The starting design is a 119-residue nanobody modelled against a single-stranded DNA-binding protein from Bifidobacterium pseudolongum. Both chains are numbered sequentially, without an antibody numbering scheme.

Target: MAVMDNKERKVWLSGTLSEDAIVTAGYGGRKTLRLVIKPHGADQAVEAVSHHMAMAQQVELCRPRIGNDVMLYGSIRRDDDTGKVFIDPRVIAFDAICADGDGA

Starting design: EVQLVESGGGVVQPGGSLRLSCAASGSISSSDAFAWYRQAPGKQRELVALIAGDGAIYSADSVKGRFTISRVNAKDTVYLQMNSLRPEDTALYYCYMQEDSEDPGRFYWGQGTLVTVSS

The binder's CDR2 lies across strands of the target, with Leu50, Ala52, Asp54, Ala56 and Tyr58 covering a patch formed by target Trp12, Met71, Tyr73 and Val91. In CDR3, Asp100 forms a salt bridge with target Arg90, and Phe107 rests against target Leu61 and Gly101. All structures and binding changes described here are computed, not measured. Each mutant is built on and compared with the baseline, the best design up to that point.

The CDR3 mutant D103Y/P104D is predicted to bind more tightly and becomes the baseline. Asp103 has no stable contact, whereas Tyr103 packs against target Arg30 and hydrogen-bonds to it. Position 104 stays peripheral, grazing target Met53 instead of Ala54. The tyrosine contact may contribute, but the two changes are not separated.

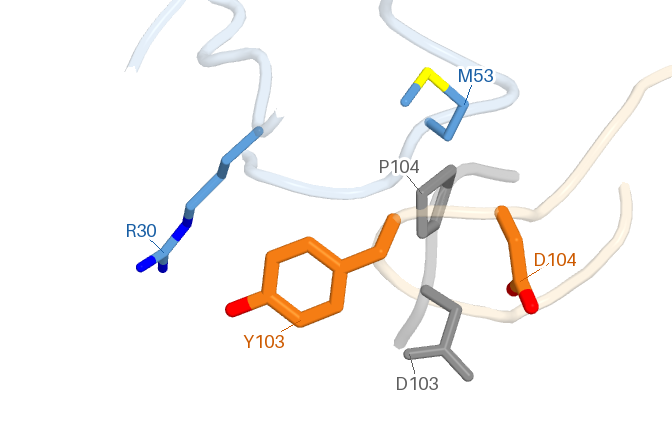
D103Y and P104D near target Arg30 and Met53, with old side chains in gray, new ones in orange and target residues in blue. Each close-up shows one of several predicted models, with close polar atoms joined by dashes; some don't hold up in repeat predictions, and the text doesn't count them.

A52F, in CDR2, is expected to reduce affinity sharply. Ala52 sits against target Tyr73, and with phenylalanine there the binder has no reliable placement. The ring probably needs more room than this site offers.

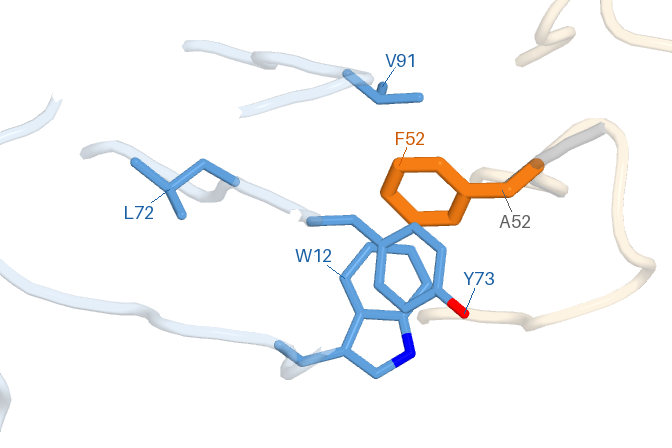
A52F overlaid on the earlier pose, with target Trp12, Tyr73 and Val91.

Y103L leaves predicted affinity essentially unchanged and is not kept. Leucine gives up the contacts with target Arg30 and only brushes Met53, while binder Gln98 gains a hydrogen bond to target Gln58. The Arg30 interaction therefore appears dispensable, or at least replaceable.

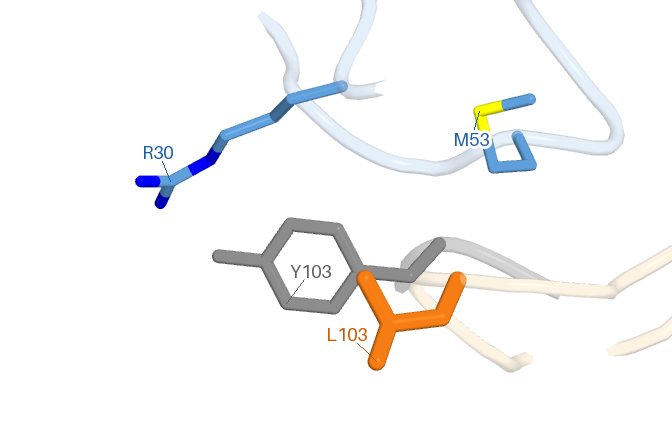
Y103L beside target Arg30 and Met53.

With L50Y/Y96L, predicted affinity falls steeply and no dependable pose emerges. In the baseline, Leu50 packs against target Trp12 and Val91, while CDR3 Tyr96 only skims target Gln58. A larger, more polar side chain may crowd the hydrophobic site at 50, although either change could be responsible.

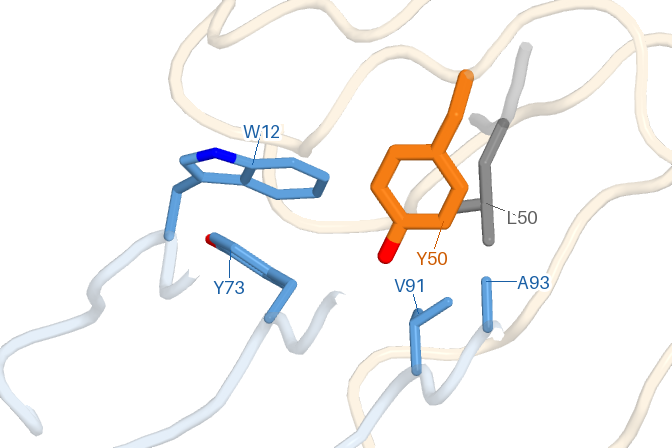
L50Y among target Trp12, Tyr73, Val91 and Ala93.

Q98L/D104V, in CDR3, is predicted to impair binding. Gln98 hydrogen-bonds to the backbone of target Ile92, which a leucine side chain cannot do. The binder adopts a different pose, with Leu98 against target Trp12, Met71 and Ala93, and the formerly peripheral position 104 against target Gln58 and Phe94. The new hydrophobic contacts apparently do not compensate for the arrangement they replace.

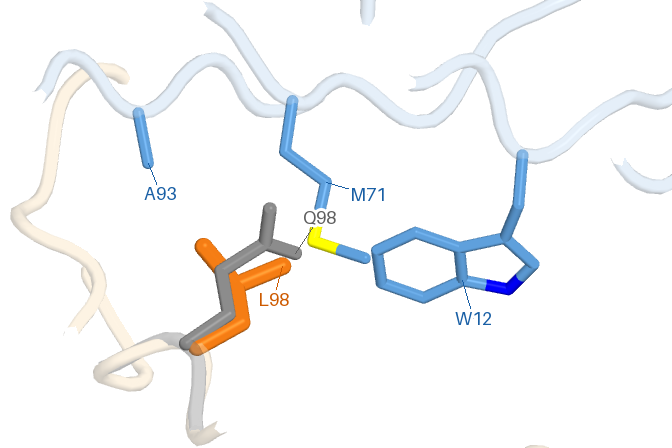
Q98L with target Trp12, Met71 and Ala93, the old binder overlaid on the new pose.

D100Y is expected to enhance affinity and is carried forward. The salt bridge to target Arg90 is lost, but tyrosine packs against that arginine, His52 and Met55, and hydrogen-bonds to His52. Binder Gln98 also gains contacts with target Gln58 and Val91. A broad ring with a polar tip seems to suit this mixed surface better than a short acid.

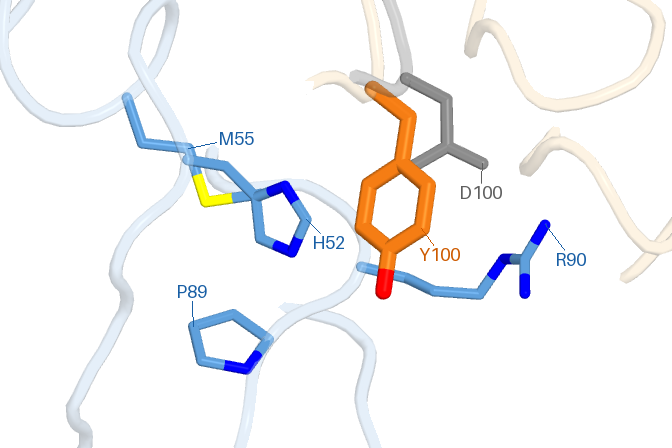
D100Y with target His52, Met55, Pro89 and Arg90.

The CDR2 mutant D54G/A56P is predicted to bind far more weakly. Glycine removes Asp54's salt bridge to target Lys10 and its hydrogen bond and packing with Tyr73. Pro56 still touches target Tyr73 but loses the alanine's contact with Trp12. Framework Gln44 and Arg45 also disengage from target Ala96 and Ala99, suggesting a disturbance beyond the loop.

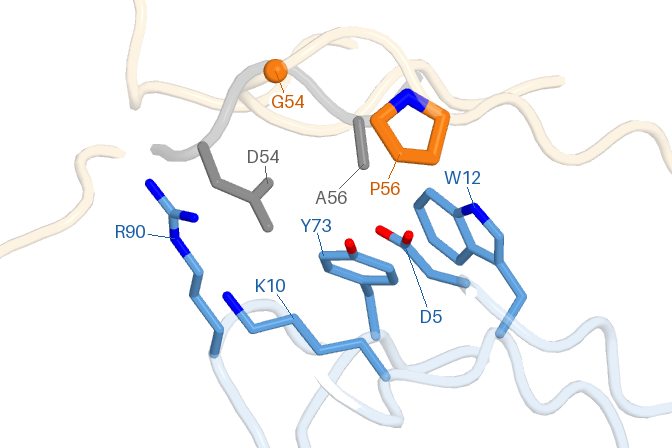
D54G and A56P near target Lys10, Trp12 and Tyr73.

Predicted affinity drops markedly for Y100W/G105D, which yields no trustworthy pose. Tryptophan is bulkier than Tyr100 and lacks the hydroxyl available to target His52. Aspartate may restrict the CDR3 backbone where Gly105 hydrogen-bonds to the main chain of target Ala54. Neither explanation is tested alone.

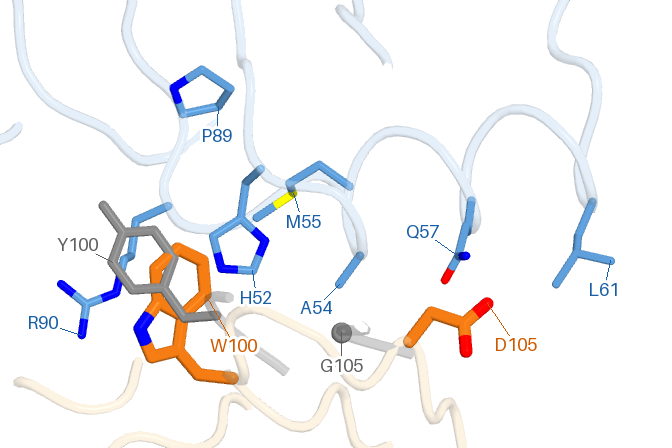
Y100W and G105D near target His52, Ala54, Met55 and Arg90.

G53S/Y100D is predicted to impair binding severely, and its placement is uncertain. It removes the tyrosine's contacts with target His52, Met55 and Arg90, and adds a side chain at CDR2 Gly53, which lies just within reach of target Arg90. Earlier designs dock with Asp100, so the serine may well add to the loss.

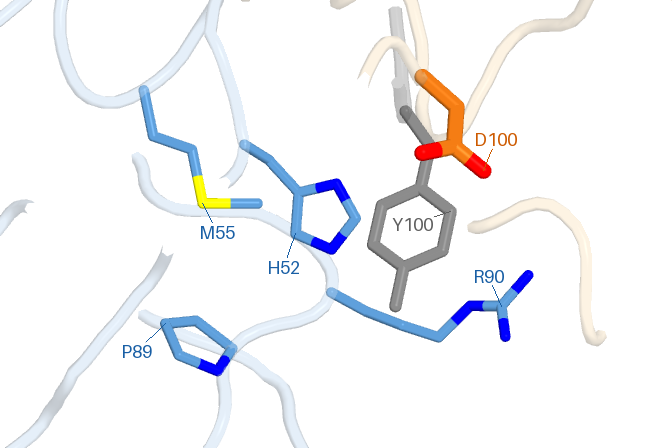
Y100D overlaid on the earlier pose, with target His52, Met55 and Arg90.

R106I/F107Q, in CDR3, is expected to reduce affinity greatly and also lacks a reliable pose. Arg106 lies against target Gly103 and Ala104, while Phe107 sits between the target's helix (Gln57, Gln58, Leu61) and its C-terminal tail (Gly101 to Gly103). Glutamine is probably a poor substitute for that ring, though both changes may matter.

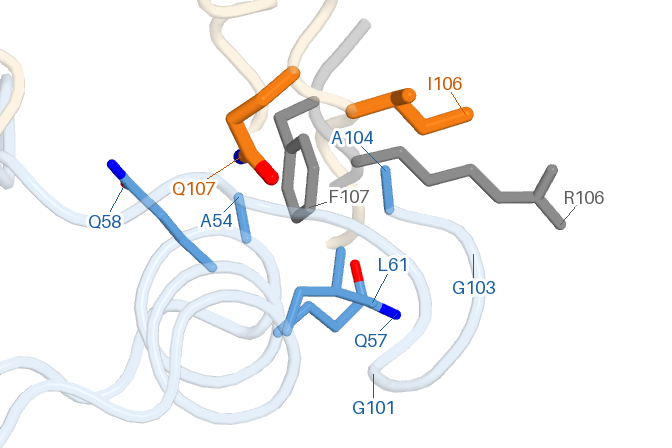
R106I and F107Q with target Gln57, Gln58, Leu61, Gly103 and Ala104.

Predicted affinity rises with the CDR2 mutant A56S/Y58A, which becomes the baseline. Ser56 keeps the packing on target Trp12 and Tyr73 and adds a hydrogen bond to Trp12. Ala58 still contacts target Trp12 and Met71 despite its smaller size. Binder Leu50 now reaches target Met71 and Ala93, and the backbone of binder Ile57 hydrogen-bonds to target Trp12, although binder Gln98 loses its bond to target Gln58. Together, the changes appear to let CDR2 settle closer.

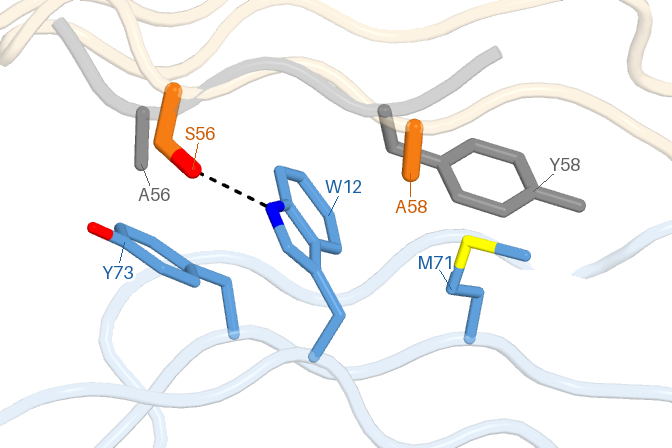
A56S and Y58A with target Trp12, Met71 and Tyr73.

I57N, in CDR2, has no appreciable effect on predicted binding and is not adopted. The backbone hydrogen bond to target Trp12 gives way to a glancing contact, suggesting that neither this bond nor the isoleucine side chain is critical.

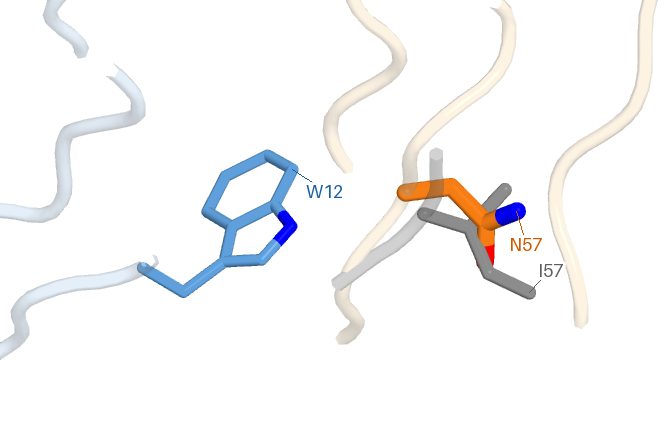
I57N beside target Trp12.

Y96R/Y103D is predicted to bind more weakly. Position 96 trades a hydrogen bond to target Gln58 for one to the Ile92 backbone, and Asp103 only grazes target Arg30 despite their opposite charges. Binder Ser101 loses its backbone bond with target Met53, and binder Phe107 loses contact with target Gln57 and Gly101. CDR3 seems less well seated, but the cause cannot be assigned to one change.

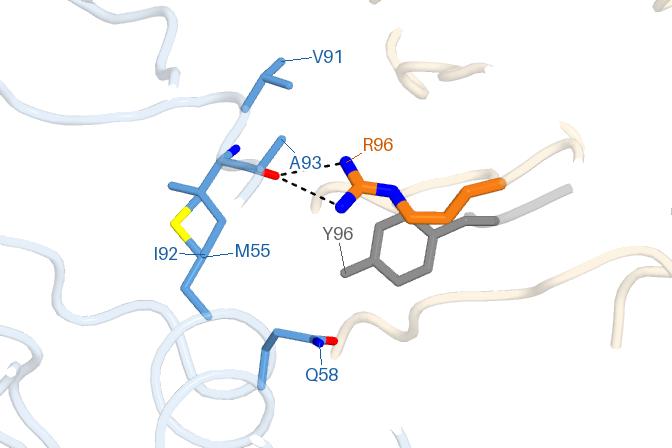
Y96R near target Met55, Gln58 and Ile92.

A52T/I57N is expected to reduce affinity. Thr52 touches target Trp12 and Val91 as well as Tyr73, but binder Asp54 loses its hold on target Tyr73, and framework Leu47 loses a backbone bond to target Asp95. Asn57 again only brushes target Trp12. Because I57N alone is neutral, threonine is the likelier cause, consistent with limited space at 52.

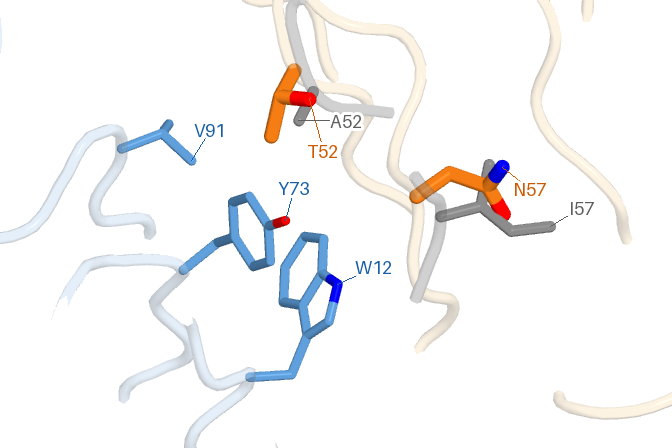
A52T and I57N with target Trp12, Tyr73 and Val91.

For I57N/R106I, predicted affinity falls sharply. Asn57 retains the backbone bond to target Trp12, while Ile106 loses the arginine's light contacts with the target's helix and tail. Binder Tyr100 shifts from target His52 and Arg90 to Ala54 and Gln58, binder Tyr96 loses its bond to target Gln58, and binder Asp54 pairs with target Arg90. R106I is the probable cause, though its own sparse contacts do not explain so large an effect.

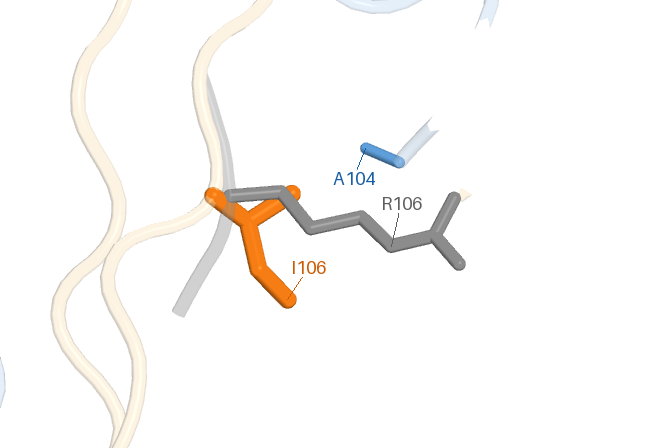
R106I near target Ala104, the old binder overlaid on the new pose.

S59Y/Q98T is predicted to bind much more weakly, with no dependable pose. In the baseline, CDR2 Ser59 barely reaches target Met71, whereas Gln98 packs against target His52 and Met55 and hydrogen-bonds to His52 and the Ile92 backbone. Threonine may be too short to bridge these partners, although the bulk added at 59 could also interfere.

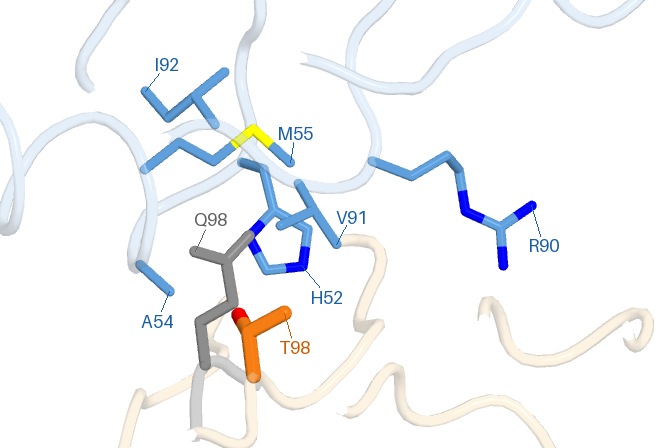
Q98T with target His52, Met55 and Ile92.

The best design carries A56S, Y58A, D100Y, D103Y and P104D. It is predicted to bind much more tightly than the starting design, with moderate confidence in the modelled interface.

Final design: EVQLVESGGGVVQPGGSLRLSCAASGSISSSDAFAWYRQAPGKQRELVALIAGDGSIASADSVKGRFTISRVNAKDTVYLQMNSLRPEDTALYYCYMQEYSEYDGRFYWGQGTLVTVSS

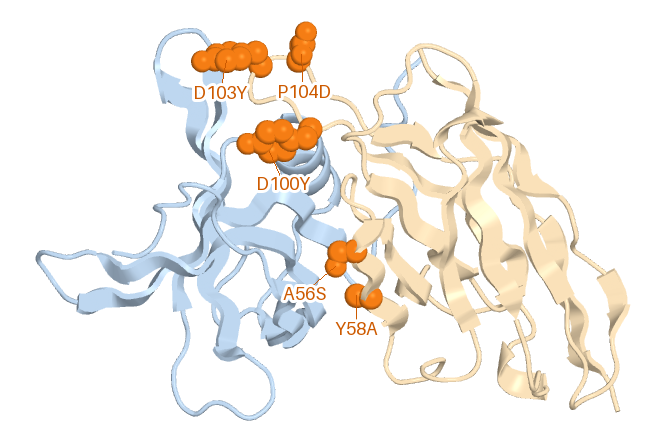
The final complex, with the target in pale blue, the binder in pale orange and the changed side chains as orange spheres.

Against the target's Trp12, Met71 and Tyr73, the predictions favor a compact CDR2: leucine at 50, alanine at 52, a hydrogen-bonding aspartate at 54, and serine at 56 paired with alanine at 58. Around the target's His52, Met55, Arg90 and Ile92, they favor a long polar glutamine at 98 and tyrosine at 100. Gly105, Arg106 and Phe107 are best retained facing the target's helix and tail, as are the framework contacts with target residues 93 to 99. Position 57 tolerates asparagine, and 103 accepts tyrosine or leucine. The predictions disfavor enlarging position 52 and, on the evidence of paired changes, placing tyrosine at 50, proline at 56, or leucine or threonine at 98.